Mutating an antibody Fv against a DUF2750 domain-containing protein

The target is a DUF2750 domain-containing protein from Gammaproteobacteria: MRYTPTESEYAAVPRMSDGERLDYFLTRVFETDEVWFLKNPMRPFERSLGGTIYLPVWPYRRFASEAALEQWQDCVPSSVSLDHYLEIMLAEQVSPGALIEIMPRGEAAGCVITPVRLRSILEAMIDVGSYHLDG

The starting Fv, with its heavy and light chains each numbered sequentially, is: VH: EVKLLESGGGLVQPGGSQKLSCAASGFDLELYQMSWVRQAPGKGLEWIGEISGTSIRINYTPSLKDKFIISRDNAKNTLYLQMSKVRSEDTALYYCARLDFMTMAYWGQGTTLTVSS VL: DIVMTQAAFSNPVTLGTSASISCRSSKSLVTRNLGSALYWYLQKPGQSPQLLIYQGSNRFSGVPDRFSSSGSGTDFTLRISRVEAEDVGVYYCAQNKKLPYTFGGGTKLEIK

Predicted complex (target, then binder):
């Protein structure tokens, strides 16, 4: 289903390297037009680990919901469109110095990337003409 | 081990139709974007098009889009290239390739389509 | 379409020496945070293409460090130090800066 990983996709994620998780995230957010994150309670959830702030994101609700239920129980899953993510969230709603954490699982840090670099990659994908924003 | 195996080539008469297959093993096809590329005899490589993991996005080289249909069956771990109204200039070795992100990192061995009079 | 231009033949090289293969694009391949949108492939006789270099200068897994790529913008060079017999084949540059993705015409590496 377009907005839900298949059971075999879901089973494969734990075996993905950080690079594979980044690639999966980058391609799937253009297919869903959804970037999933957590709210706690009214703001995007950010976690601190070793003095660095991380904002976790996922390409599907199922992963975000699982993280909320298992790891961050005070949070609720939430999403924005990819266009909103690029223009508003990455530009204005990420704390200074925070890193984006791509598809973490459990307590271990996932693939991390700066907001500037993530925005630049998504914009470059659009510039190729292969990937499109919906609105 | 990532493997891609193309099949379905052979001899086809002009005006005919053909469907090529690309069987993937060692990875879950649904996780990856895929491409088709062809190579005419003695010539270089020509990108035909690409298809996303869920088939929502399919892009073609513009001059080829009316000739080819790319599809996939993720349950069978198989990619397809349907071609119609083949001509002598479609004689080529046809490759499938797995994209790691946007990089055509792994290629099959190719299957040869020969269009004869 | 972005045109990728290569000479059809390199100067023949002696085994163990260096070879250089040039590629020019009709438009800039700069993407800043994805590297250059430039790729190098080797097609050995009777084989399918294999990826050597991706996103400008990154060697693909398993590719020896005697392969390197340099250049920027529109002019690129693949350098092969200590050429071996197994390096014989046709080298293609390619771009994914804009659809449709395009390849150079290929440069055949010859051994003296």

Every structure and change in binding here is predicted, not measured.

1. Is a mutant with glutamate in place of heavy Asp28 and phenylalanine in place of light Leu99 predicted to be better, worse or tied with the start? Far worse. Heavy 28 stays peripheral, but light 99 loses its packing and backbone hydrogen bond with target Val128. Light Lys98 and Tyr101 also lose contacts, despite a new backbone bond from light Lys97 to target Gly129. The ring may unsettle this light-chain loop.

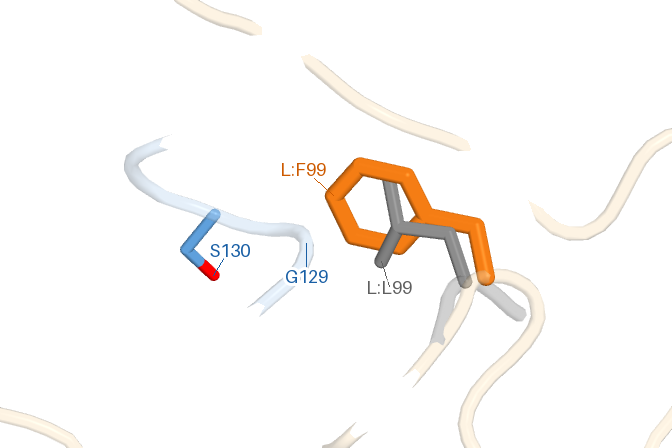
Phenylalanine in place of light Leu99 beside target Gly129 and Ser130, with old side chains gray, new ones orange and target residues blue. The close-ups each come from a single predicted structure, whose polar contacts are dashed; some don't hold up in repeat predictions, and the text doesn't count them.

2. Do tyrosine in place of light Leu34 and tryptophan in place of light Lys97 enhance binding? No, predicted binding falls sharply, and no reliable pose emerges. Light Leu34 rests against target Ile121, while light Lys97 only grazes target Asp127 and Val128. Either large ring might crowd the interface.

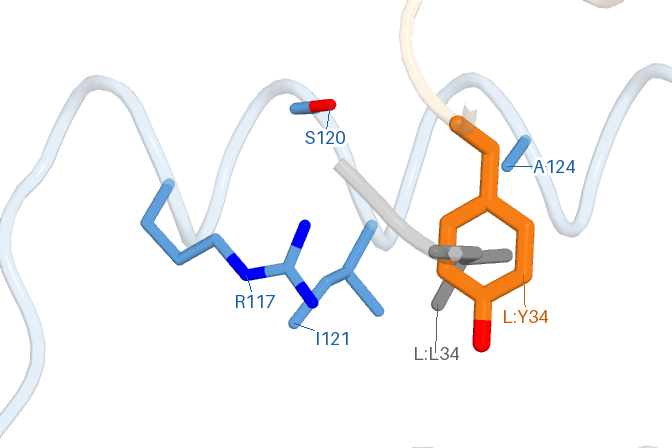
Tyrosine in place of light Leu34, with target Arg117, Ser120, Ile121 and Ala124.

3. Would serine in place of heavy Phe101 and isoleucine in place of light Tyr101 improve on the best design so far? No, the prediction is a long step backward. The phenylalanine lies against target Asp23, Leu26, Ile121 and Met125; the serine, in a changed pose, hydrogen-bonds to target Ser120. Light 101 loses target Val128. One polar bond probably cannot repay so much lost hydrophobic contact.

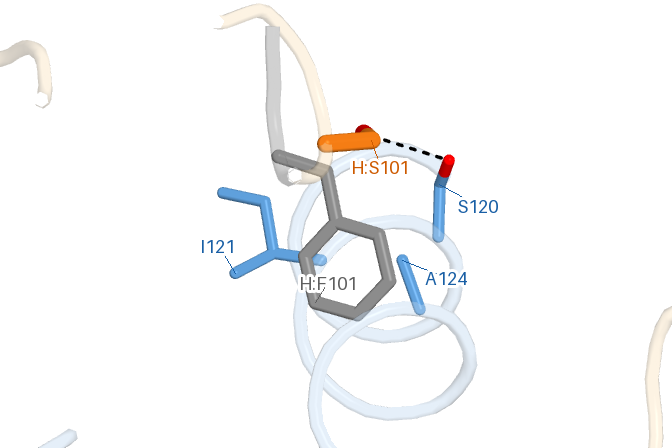
Serine in place of heavy Phe101, with target Ser120, Ile121 and Ala124.

4. Could lysine in place of heavy Tyr32 and tyrosine in place of heavy Thr54 weaken the interaction? Yes, severely in the prediction, leaving no dependable pose. Heavy Tyr32 only brushes target Glu20, but heavy Thr54 nestles against target Arg28 and hydrogen-bonds to Glu31. Tyrosine keeps a hydroxyl, yet may hold it too far out.

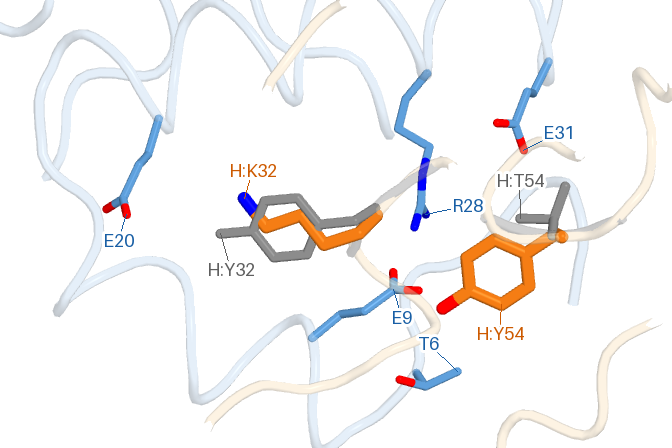
Tyrosine in place of heavy Thr54 and lysine in place of heavy Tyr32, with target Glu20, Arg28 and Glu31.

5. Will phenylalanine in place of heavy Leu31 and serine in place of light Tyr101 let the binder engage more strongly? No, much less strongly, as modelled. The pose shifts: heavy 31 leaves target Glu9, Met16 and Tyr24 for Asp18 and Gly19, and light Ser101 finds no steady partner. Two nonpolar contacts are disturbed together, so either could be responsible.

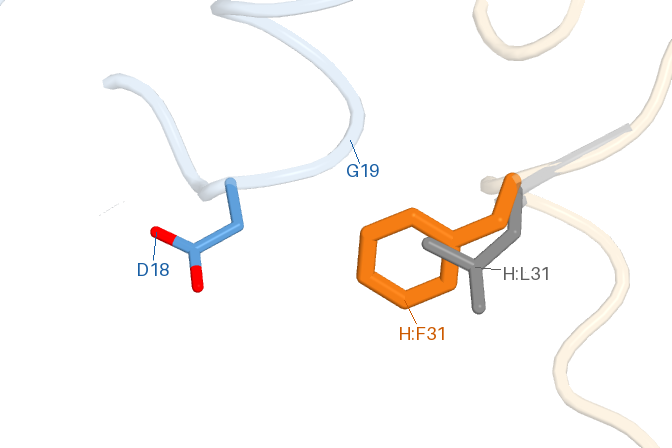
Phenylalanine in place of heavy Leu31, with target Asp18 and Gly19.

6. Better, worse or tied: isoleucine in place of heavy Leu31 with tyrosine in place of heavy Met102? Far worse by prediction, with no trustworthy pose. Flexible heavy Met102 fits against target Met125, Val128 and Tyr131, where a rigid ring may not. Isoleucine preserves leucine's greasiness but branches closer to the backbone, so shape could matter there too.

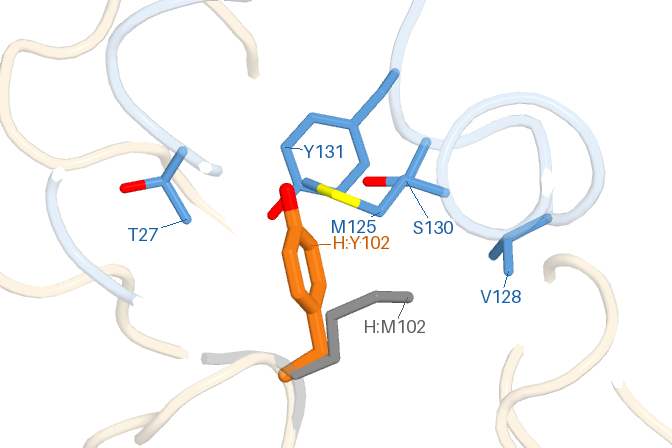
Tyrosine in place of heavy Met102, with target Met125, Val128 and Tyr131.

7. Do asparagine in place of heavy Ser52 and histidine in place of light Tyr101 enhance binding? No, computed binding drops steeply and the pose is uncertain. Heavy Ser52 has only slight contact with target Glu31. Light Tyr101 covers target Val128, a job the smaller, more polar histidine may do poorly.

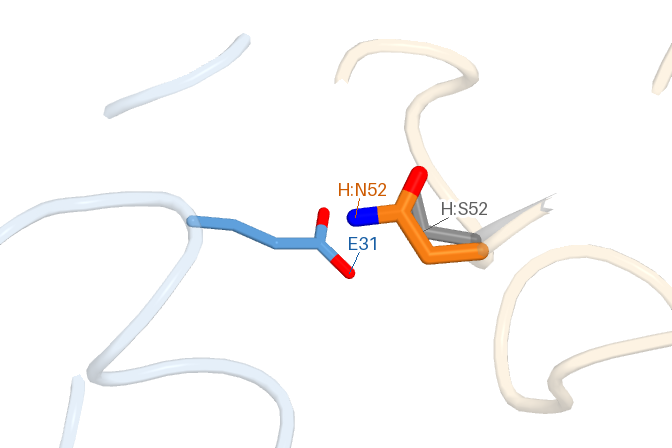
Asparagine in place of heavy Ser52, with target Glu31.

8. Are tyrosines in place of heavy Glu30 and light Leu99 a predicted improvement? No, a major setback, without a convincing pose. Although near the like charge of target Glu9, heavy Glu30 hydrogen-bonds to that residue's backbone and to target Thr6 and Ser8. Tyrosine is unlikely to reproduce that network, and light 99 again receives a ring beside target Val128.

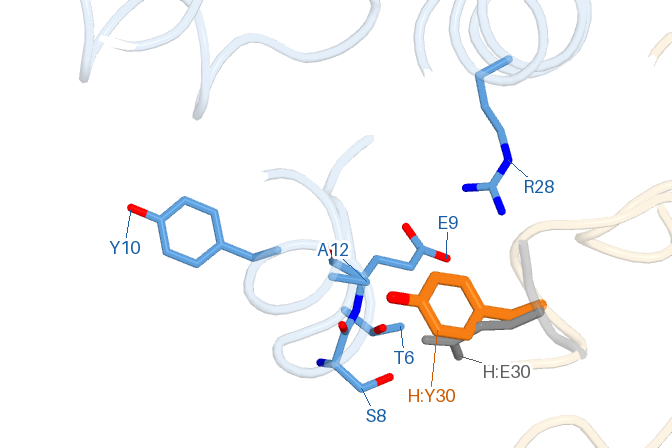
Tyrosine in place of heavy Glu30, with target Thr6, Ser8, Glu9 and Arg28.

9. Could glutamine in place of light Lys97 and arginine in place of light Lys98 weaken the interaction? Yes, it is predicted to weaken. Light Arg98 keeps the hydrogen bond to target Asp127's backbone but loses Val128. Heavy Phe101 and Met102 lose packing with target Asp23 and Tyr131, respectively. Light Gln97 stays marginal, though removing a positive charge near an aspartate may also cost something.

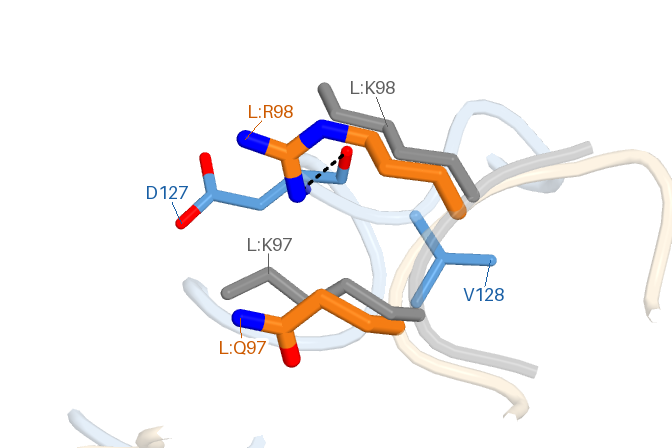
Arginine in place of light Lys98 and glutamine in place of light Lys97, with target Asp127 and Val128.

10. Will glutamate in place of heavy Asp100 and arginine in place of light Lys97 make the binder engage more strongly? Yes, more strongly in the prediction, and both mutations carry forward in the best design so far. Each preserves its charge. Before and after, heavy 100 just skims target Asp23 and light 97 skims target Asp127 and Val128, so the contacts do not explain the gain.

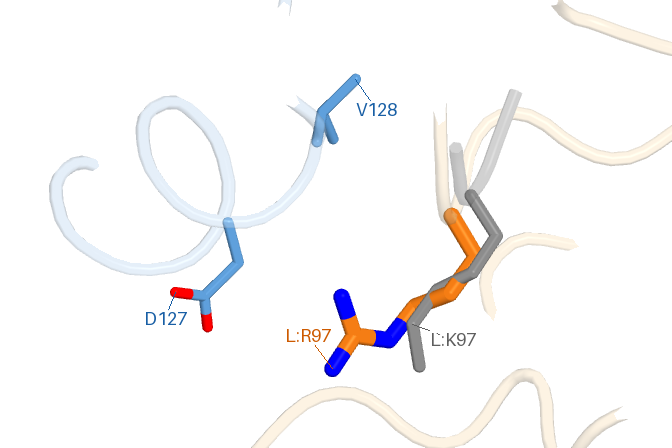
Arginine in place of light Lys97, with target Asp127 and Val128.

11. How do tyrosines in place of heavy Gly53 and heavy Arg57 compare with that design: better, worse or tied? The prediction is far worse. Heavy Arg57 hydrogen-bonds to target Tyr131 and the Ser130 backbone. In the mutant's different pose, heavy Tyr57 meets target Ser8, Glu9, Met16 and Tyr24, while heavy Tyr53 leaves the vicinity of target Arg28 and Glu31 for Asp23 and Leu133. These new contacts apparently cannot replace the old.

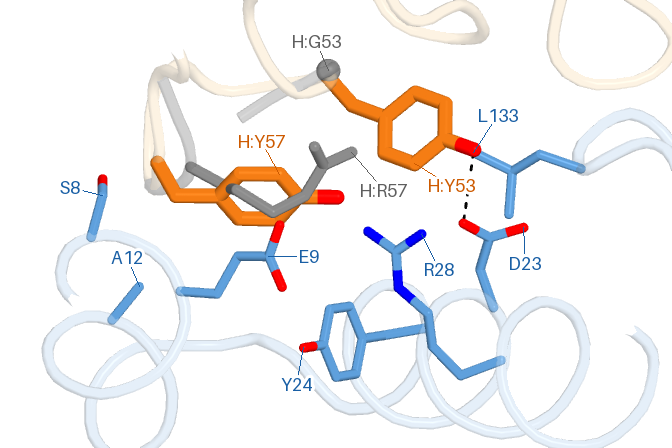
Tyrosines in place of heavy Arg57 and Gly53, with target Ser8, Glu9, Asp23, Tyr24 and Leu133.

12. Do tyrosine in place of heavy Thr54 and phenylalanine in place of heavy Arg57 enhance binding? No, they greatly reduce predicted binding, and no pose is credible. Phenylalanine cannot supply arginine's side-chain hydrogen bonds near target Ser130 and Tyr131, and the threonine's bond to target Glu31 is probably sacrificed too.

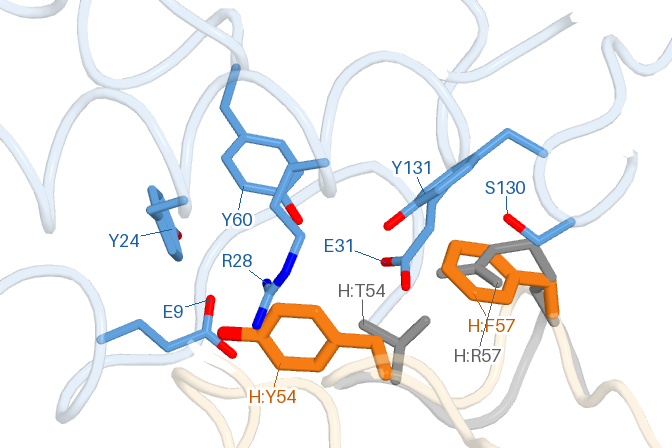
Phenylalanine in place of heavy Arg57 and tyrosine in place of heavy Thr54, with target Glu31, Ser130 and Tyr131.

13. Would histidine in place of heavy Asn59 and methionine in place of light Leu99 be an improvement? No, they are predicted to be roughly equal, and neither is kept. Both backbone-directed hydrogen bonds survive, heavy 59's to target Ser130 and light 99's to target Val128, though methionine packs less widely. Light Arg97 gains a salt bridge to target Asp127, but heavy Met102 loses target Tyr131 and light Arg32 nears the like-charged target Arg119. Gains and losses may cancel.

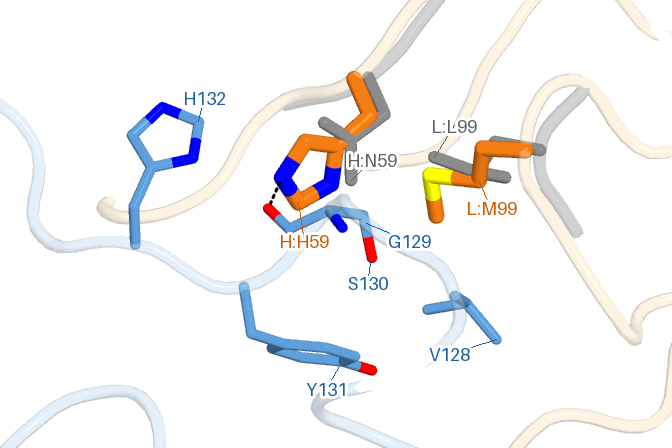
Methionine in place of light Leu99 and histidine in place of heavy Asn59, with target Val128, Gly129 and Ser130.

14. Could serine in place of heavy Arg57 and tryptophan in place of heavy Phe101 weaken the interaction? Yes, drastically by prediction, with no reliable pose. Serine is probably too short to reach target Ser130 and Tyr131, and tryptophan may overfill the space beside target Leu26.

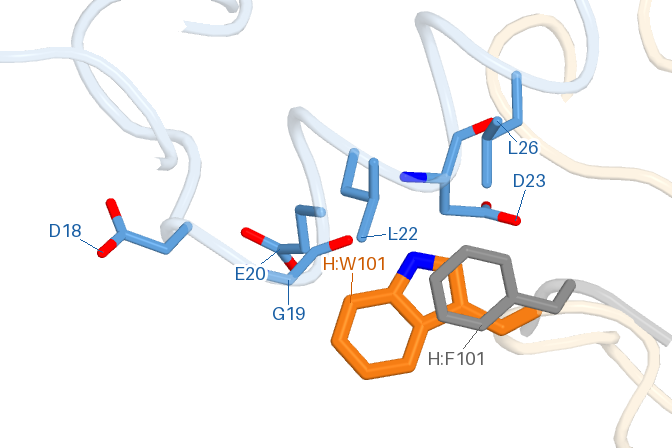
Tryptophan in place of heavy Phe101, with target Leu22, Asp23 and Leu26.

15. Will phenylalanine in place of heavy Tyr32 and leucine in place of heavy Phe101 strengthen engagement? Yes, modelled binding is stronger, and both carry forward. Heavy 32 trades a hydrogen bond to target Glu20 for packing against it. Heavy Leu101 retains the backbone bond to target Asp23 and the contact with Leu26, and reaches Met125, which phenylalanine no longer does in the preceding best design. Leucine may fit this patch better, though the credit cannot be divided.

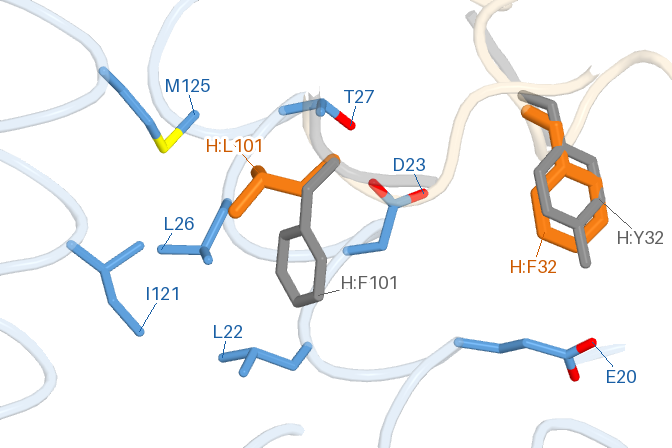
Leucine in place of heavy Phe101 and phenylalanine in place of heavy Tyr32, with target Glu20, Asp23, Leu26 and Met125.

16. Is aspartate in place of heavy Thr54, with lysine in place of light Asn96, better, worse or tied? Far worse in the prediction, with the pose in doubt. Aspartate would put a negative charge beside target Glu31, threonine's hydrogen-bond partner, inviting repulsion. Light Asn96 only grazes target Val128, but a long, charged lysine may also be unwelcome.

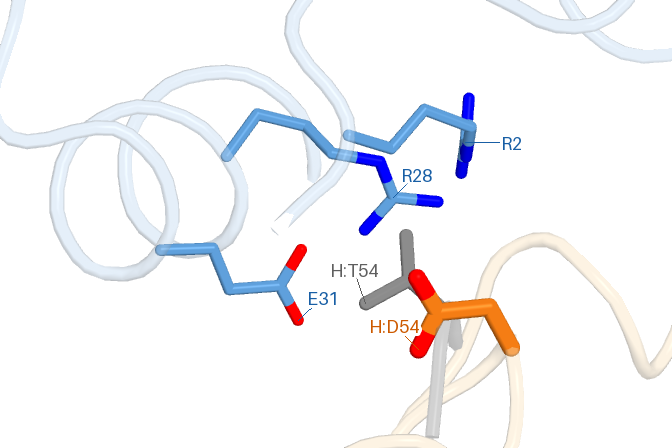
Aspartate in place of heavy Thr54, with target Arg2, Arg28 and Glu31.

The best design overall is mutant 15, which carries heavy Phe32, Glu100 and Leu101 and light Arg97. It has a confidently modelled interface and is predicted to bind better than the start: VH: EVKLLESGGGLVQPGGSQKLSCAASGFDLELFQMSWVRQAPGKGLEWIGEISGTSIRINYTPSLKDKFIISRDNAKNTLYLQMSKVRSEDTALYYCARLELMTMAYWGQGTTLTVSS VL: DIVMTQAAFSNPVTLGTSASISCRSSKSLVTRNLGSALYWYLQKPGQSPQLLIYQGSNRFSGVPDRFSSSGSGTDFTLRISRVEAEDVGVYYCAQNRKLPYTFGGGTKLEIK

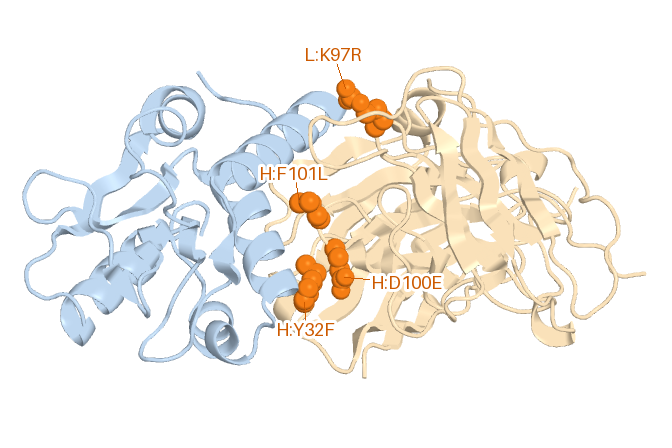
The final complex, with the target pale blue, the binder pale orange and side chains that differ from the start as orange spheres.

What does this target want? Because mutations come in pairs, preferences at single positions are inferences. The predictions favor medium-sized hydrophobic side chains at the core: heavy Leu101 against target Leu26 and Met125, heavy Met102 against target Met125, Val128 and Tyr131, heavy Leu31 against target Met16 and Tyr24, and light Leu34 against target Ile121. At target Val128, they favor light Tyr101 and a nonaromatic light 99, leucine or perhaps methionine, that keeps its backbone bond.

Around this core they favor well-placed polar groups: heavy Glu30 for target Thr6 and Ser8, a small neutral heavy Thr54 for target Glu31, and long heavy Arg57 for target Ser130 and Tyr131. Salt bridges join heavy Asp28 to target Arg15, heavy Arg98 to target Glu20, light Arg32 to target Glu123 and light Arg97 to target Asp127.

The predictions favor conservative changes, and disfavor new bulky rings at established contacts, a tiny polar residue at heavy 101, a negative charge beside target Glu31, and replacing heavy Arg57 or light Tyr101.